Designing a nanobody against an ABM domain-containing protein from Acidocella

Our target is this Acidocella sequence, which may be one domain of a larger protein: MLSTLIILRAKPGRENAIREALLDLAELTGLQEPGTLQLSLVQDPHDAGLFALTARCRDEAALSAYHNSDPMNRFLFFARDLLDGPMIRVAGPELFALG

Our starting binder is this nanobody of 122 residues: QVQLQESGGGLVQAGGSLRLSCAAAGRTSEIRDVGWFRQAPGKEREFVGTMSVKSGSTYYADSVKGRFIISRDNAKNTVYLQMNSLKPEDTAVYYCAAARYDDEKGGPVFYWGQGTQVTVSS

Backbone model:
Amino acid sequence: MLSTLIILRAKPGRENAIREALLDLAELTGLQEPGTLQLSLVQDPHDAGLFALTARCRDEAALSAYHNSDPMNRFLFFARDLLDGPMIRVAGPELFALG
Amino acid sequence: QVQLQESGGGLVQAGGSLRLSCAAAGRTSEIRDVGWFRQAPGKEREFVGTMSVKSGSTYYADSVKGRFIISRDNAKNTVYLQMNSLKPEDTAVYYCAAARYDDEKGGPVFYWGQGTQVTVSS
């Protein structure tokens, strides 16, 4: 099992556009990426521009498919000019998981 | 490593059509997505649409849905933007964009053309 985390910040005034795009990404990933077993999206309740997207993937092939999927690439292309700074990405073998 | 050159811009009357071309050269085999952005005077650059190289799936900004169509000629390494039912608010410099993904950080690397001017008059 591998997990991945993306943390990103929307530019001021772009929070709703990024939220909707991330919800679309999540929905399409659930439909198109069977090796992505869990997917969670958070908007920070104290910072409307701050989002975190987590995924749990069956194996390295599934993680690669998730990162290179059409929904992911569409999001990254769409969001090119809407993010405030670089995304933070963490991915790798799970050192611990409960559930 | 990827060079993009747009062409086909110009002056057109409202309601008219125009087709933009984007020729790609260099190491294009790693390009995963291609698309278009535009920038009107005094405004920030905005997304117009994108196409997956692998699947051909397209996605458009709401402001252009149903009027703009992205297509590709695989043999010529060329992407097109067909713009129909043009409005004065479509006036902008149009930029071709291509993306590949950096394996180390998984983030996209974007390549840009120099832009082509589209002017829509009443």

The site is mostly helical. The target's F77 lies against the nanobody's CDRs and framework, with L76 and F78 on either side. Around them are the target's polar H67, N68, D70, N73, R74, R80 and D81, with R14 and M87 on loops and R89 on a strand. Numbering is sequential along each chain and follows no antibody scheme.

Nothing here has been assayed: the structures and all effects on binding are a model's predictions. Each variant is built on the best design so far, the incumbent, and replaces it only by ranking better.

1. We begin in CDR3 with K105→T, at a lysine that has no steady contact with the target. The variant is predicted to bind more tightly and becomes the incumbent. The threonine only grazes target M87 and R89, but hydrogen bonds appear elsewhere, from binder S57 to target R74 and from the backbone of binder E104 to target R89. Removing a positive charge near that arginine may let the loop settle closer.

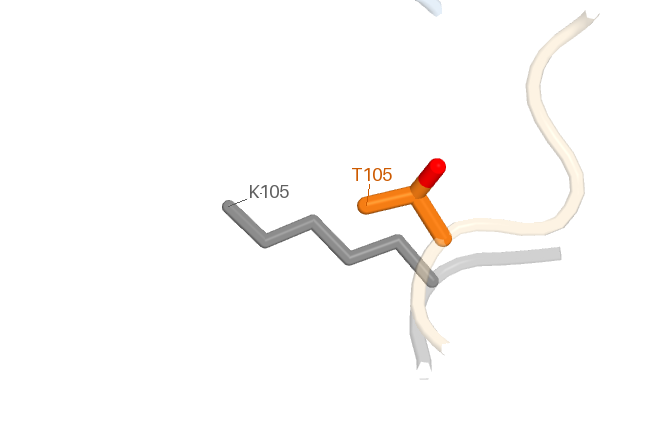
K105→T, with the old side chain in gray and the new in orange; target residues, blue in the close-ups, are too distant to be drawn here. Here and below, any dashes link polar atoms that lie close in one sampled model; some don't hold up in repeat predictions, and the text doesn't count them.

2. Y101→E replaces a CDR3 tyrosine that lies against target N73 and L76 and hydrogen-bonds to the N73 backbone. This variant ranks far worse. The nanobody adopts a different pose, with the glutamate forming a salt bridge to target R14 and touching F78. The ring probably helps hold the original arrangement, and a new charge pair does not make up for it.

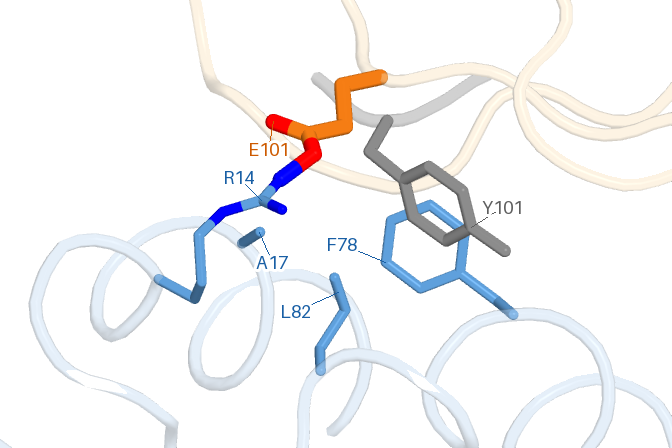
Y101→E, with the old binder laid onto the new pose, near target R14, A17, F78 and L82.

3. A98→L enlarges a CDR3 alanine that just brushes target F77. Predicted binding is essentially unchanged, so the alanine stays. The leucine makes no steady target contact, suggesting that its extra bulk points away from the interface.

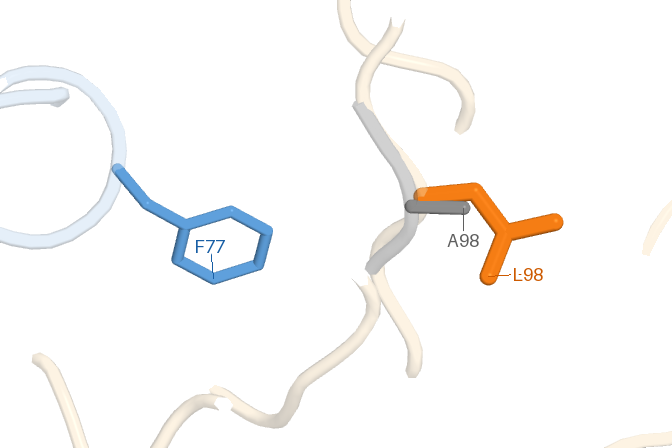
A98→L beside target F77.

4. Now consider Y59→R/A97→G/E104→Y. In CDR2, Y59 rests on target R74 and F78; in CDR3, A97 lightly touches target F77 and E104 bonds through its backbone to target R89. The combination is predicted to diminish binding sharply, and the model cannot place the nanobody with confidence. Trading an aromatic ring for a positive charge beside the target's R74 is a plausible cause, though the substitutions cannot be separated.

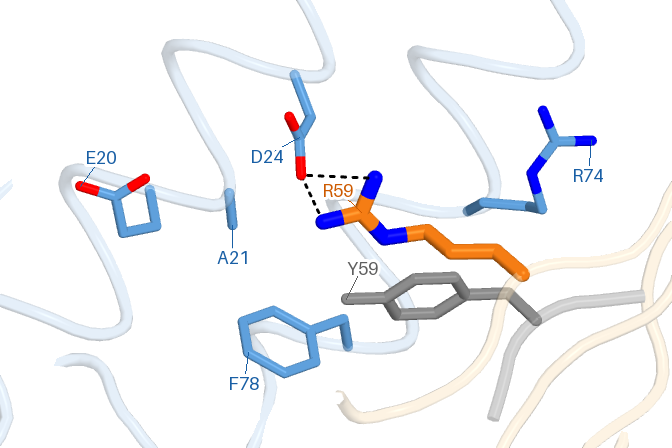
Y59→R among target E20, A21, D24, R74 and F78.

5. F110→I alters a CDR3 phenylalanine that sits against target F77 and R80. The variant is predicted to bind much more weakly, and no reliable pose emerges. Isoleucine is hydrophobic too, so the position seems to need more than that, perhaps the reach and flat face of a ring.

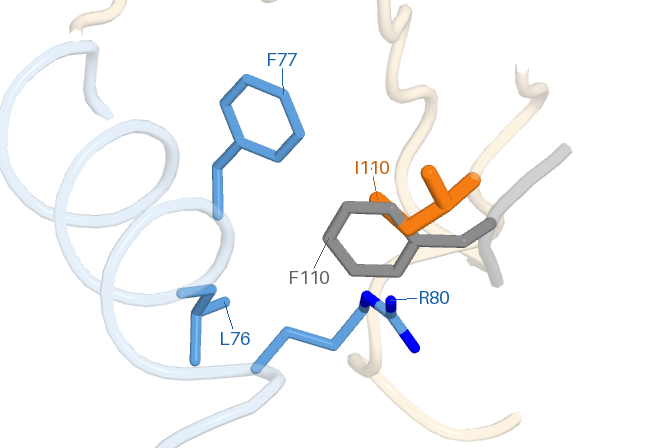
F110→I with target L76, F77 and R80.

6. In V34→A/Y101→F/G107→A, V34 of CDR1 skims target F77, G107 of CDR3 skims target M87, and Y101 is the tyrosine on target N73 and L76. Modest as these substitutions look, the variant ranks far worse. Its pose is uncertain. Phenylalanine lacks the hydroxyl that presumably bonds to the target's N73 backbone, but either alanine could also be responsible.

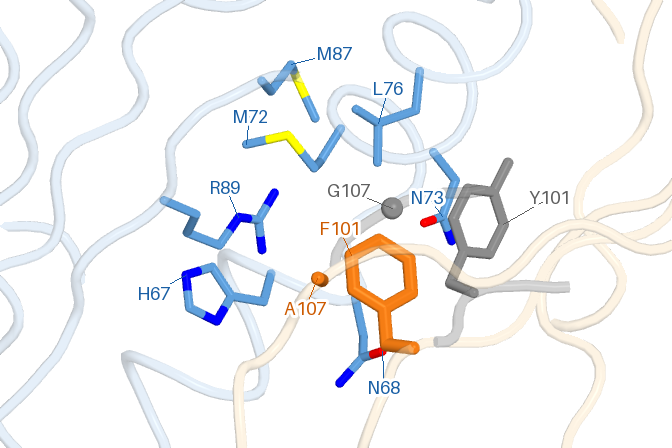
Y101→F and G107→A near target H67, N68, N73, L76, M87 and R89.

7. S57→K changes the CDR2 serine that hydrogen-bonds to target R74. The model predicts much weaker binding and finds no convincing placement. A long, positive side chain beside the target's arginine could bring both crowding and repulsion.

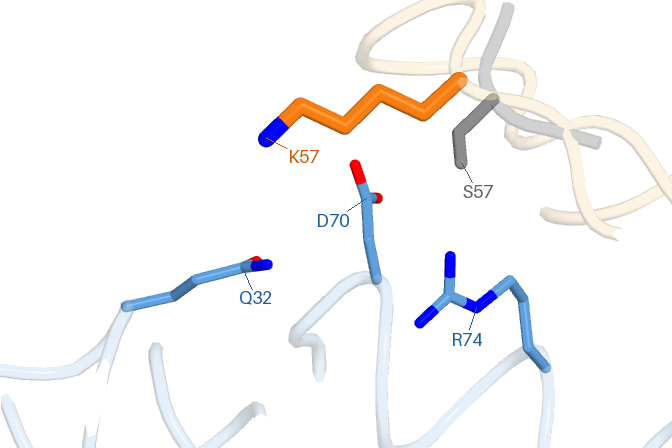
S57→K with target Q32, D70 and R74.

8. V34→M revisits the CDR1 valine at the fringe of target F77. The variant ranks about level with the incumbent and is not kept. Methionine touches that ring just as faintly, so the longer side chain apparently adds little.

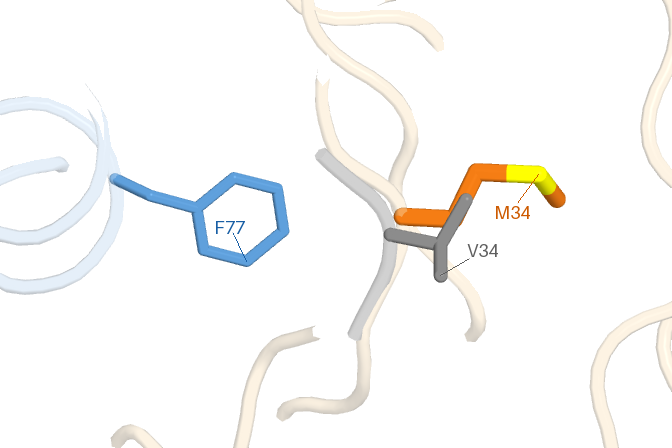
V34→M beside target F77.

9. D33→E/S55→G/E104→D involves all three CDRs. Binder D33 leans on target F77, S55 hydrogen-bonds to target D70, and E104 has its backbone bond to target R89. Predicted binding falls steeply. E33 reaches target N73 as well as F77, and binder A97 closes on F77, but neither G55 nor D104 holds a steady contact. The lost hydrogen bonds may contribute, as may a longer acidic side chain near target D70; we cannot apportion the blame.

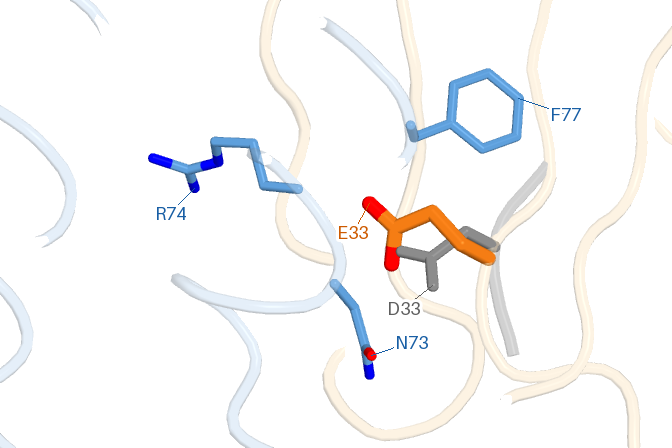
D33→E near target N73, R74 and F77.

10. P108→I replaces a CDR3 proline lying against target L76. The result ranks far worse. Isoleucine still meets that leucine, yet the hydrogen bonds from binder S57 to target R74 and from binder E104 to target R89 disappear. Proline restricts the backbone, so its likely job includes shaping the loop.

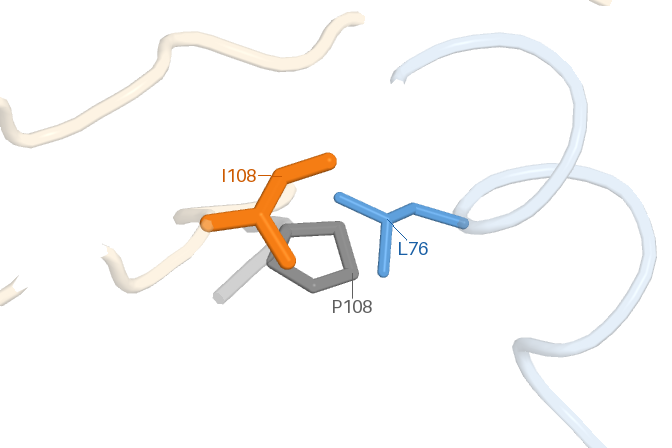
P108→I against target L76.

11. S52→L swaps out a CDR2 serine that hydrogen-bonds to target D70. This is predicted to diminish binding greatly. Leucine presses against target D70 and R74 but cannot form that bond, and binder S57 and E104 again lose theirs. A bulky, nonpolar side chain seems poorly suited to this charged spot.

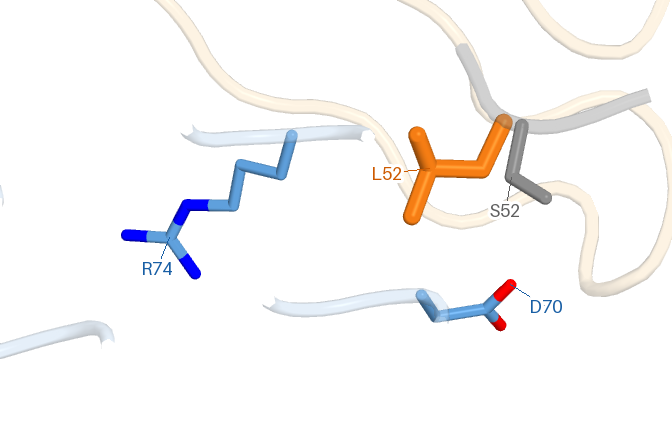
S52→L with target D70 and R74.

12. With T58→W/G106→W/P108→V, we change a CDR2 threonine that grazes target R74, a CDR3 glycine loosely touching target L76, M87 and R89, and the proline on target L76. The variant ranks far below the incumbent. W106 contacts target H67 and A91 and bonds through its backbone to R89, while W58 and V108 keep their predecessors' contacts. Binder A97 moves onto target F77, and binder E44 loses its salt bridge to target R14. Since replacing the proline alone was costly, the tryptophans need not be at fault.

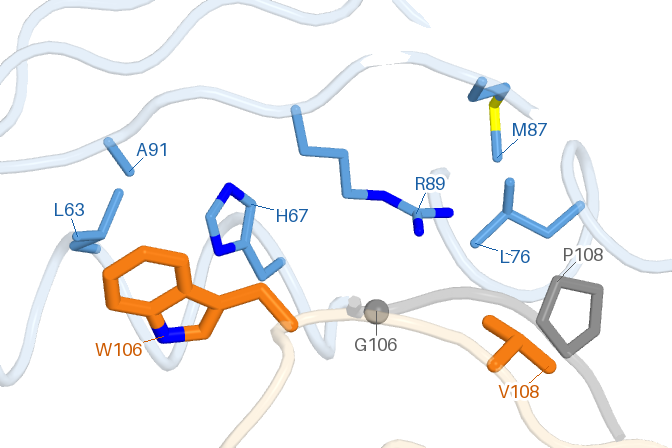
G106→W and P108→V near target L63, H67, L76, M87, R89 and A91.

13. S55→T adds a methyl group to the other CDR2 serine bonded to target D70. There is no appreciable change in predicted binding, and serine is retained. Threonine preserves the hydrogen bond and adds some packing against the aspartate, so the methyl appears tolerated without being useful.

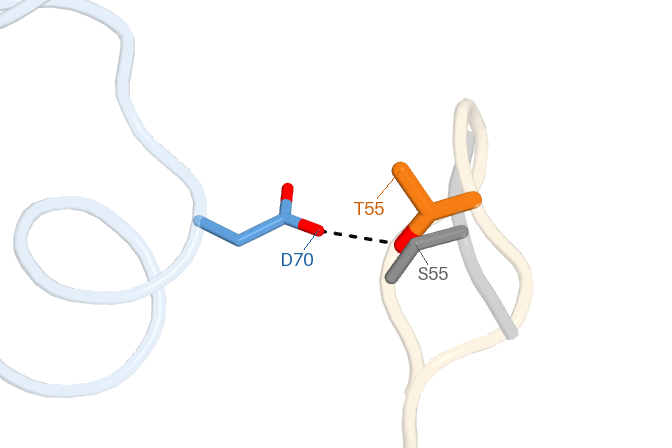
S55→T beside target D70.

14. D33→N/G106→Y/G107→D changes the CDR1 aspartate on target F77 and the CDR3 glycines that lightly touch the region around target M87. Together the substitutions are predicted to boost binding, and this becomes the incumbent. N33 stays on target F77, Y106 lies against target H67 and N68, and D107 forms a salt bridge with target R89. The backbone bond to R89 passes from binder E104 to T105, while binder S57 releases target R74. Added packing, charge pairing and a neutral residue beside the target's phenylalanine could each help, but none is tested alone.

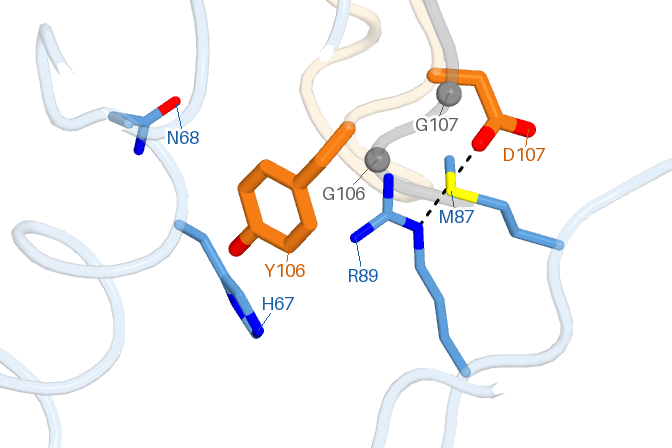
G106→Y and G107→D with target H67, N68, M87 and R89.

15. N33→Y puts a ring in place of the new asparagine on target F77. The ranking hardly moves, so N33 remains. The tyrosine spreads across target D70, N73, R74 and F77, hydrogen-bonding to the side chain and backbone of D70. Binder R32 gains bonds to target N68 and N73, while binder S55 loses its bond to D70. Gains and losses may offset each other; a busier interface need not rank better.

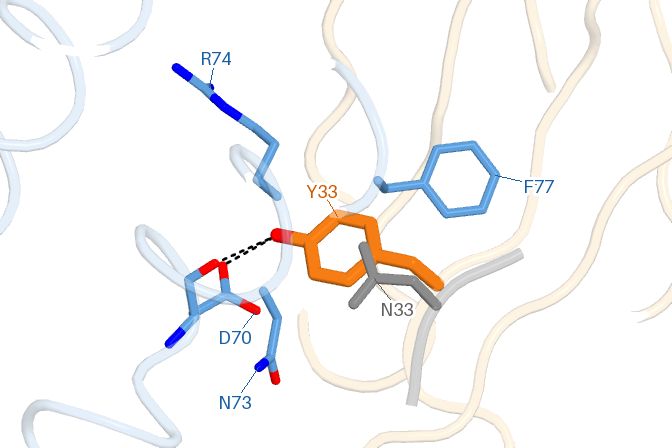
N33→Y among target D70, N73, R74 and F77.

16. N33→Q/A97→Y/P108→G alters binder N33 and A97, both now resting on target F77, and the proline on target L76. The prediction is for far weaker binding, with no dependable pose. Tyrosine may be too large for the alanine's space, and glycine may loosen CDR3, but the individual effects are unknown.

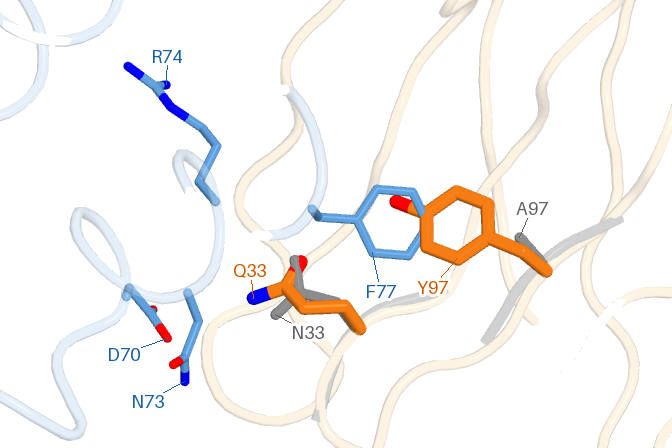
N33→Q and A97→Y, with the variant laid onto the earlier design's pose, near target D70, N73, R74 and F77.

17. In R32→Q/N33→R/F110→M, R32 of CDR1 only brushes target N73, N33 meets target F77, and F110 meets target F77 and R80. The variant ranks worse. Q32 and M110 keep the old contacts, while R33 forms a salt bridge with target D70 and lies against R74 and F77. Binder Y106 gains contact with target R89, and binder S55 loses its bond to D70. Losing the ring at 110 would fit the isoleucine result, though placing an arginine beside target R74 could also carry a cost.

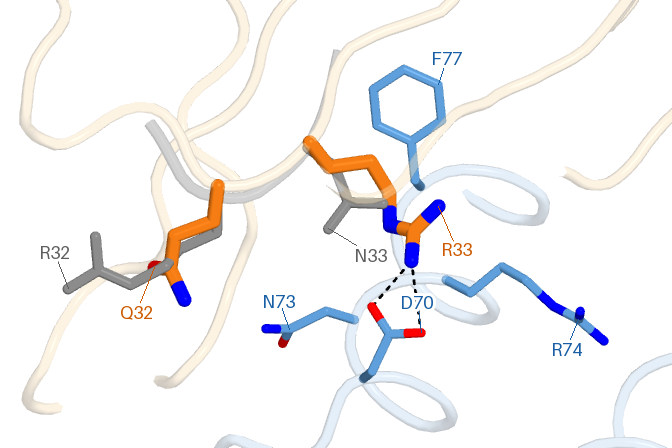
N33→R and R32→Q near target D70, N73, R74 and F77.

The best design overall is variant 14, carrying D33→N/K105→T/G106→Y/G107→D. It ranks far better than the starting nanobody, and its interface is predicted with confidence.

Here is its sequence: QVQLQESGGGLVQAGGSLRLSCAAAGRTSEIRNVGWFRQAPGKEREFVGTMSVKSGSTYYADSVKGRFIISRDNAKNTVYLQMNSLKPEDTAVYYCAAARYDDETYDPVFYWGQGTQVTVSS

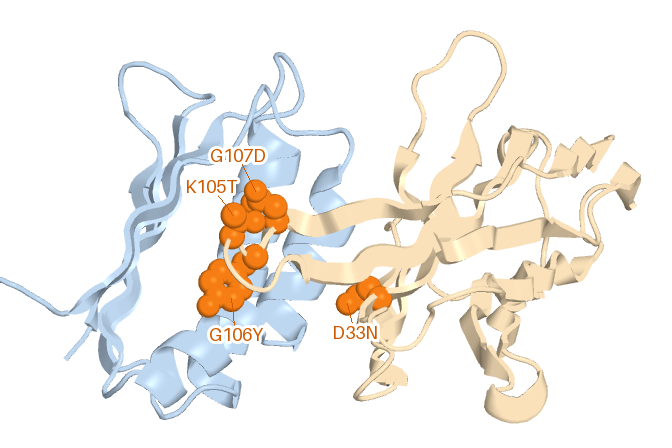
The whole final complex, with the target in pale blue, the binder in pale orange and side chains that differ from the start as orange spheres.

So what does this target want? The predictions favor a close, largely hydrophobic enclosure for its F77, supplied by binder F37, F47, T50, A97, A99 and F110, with N33 alongside. They favor an aromatic ring at binder 110, tyrosine at 101 against target N73 and L76, and proline at 108. Binder Y59 covers target R74 and F78, although its value is never isolated. The framework also sets W112 against target R80 and pairs E44 and R45 with target R14 and D81, respectively; these roles are inferred from the structure alone.

At the polar rim, the predictions favor small hydroxyl side chains facing target D70: serine at binder 52, and serine or threonine at 55. Near target H67, N68 and R89, they favor threonine over lysine at binder 105, and Y106 with D107, a pair tested only together with N33.

They argue against lysine at binder 57, leucine at 52, and giving up the ring at 101 or 110 or the proline at 108. Extra bulk at 33, 34 or 98 brings no predicted gain, and new contacts appear to count for little when the residues holding the pose are disturbed.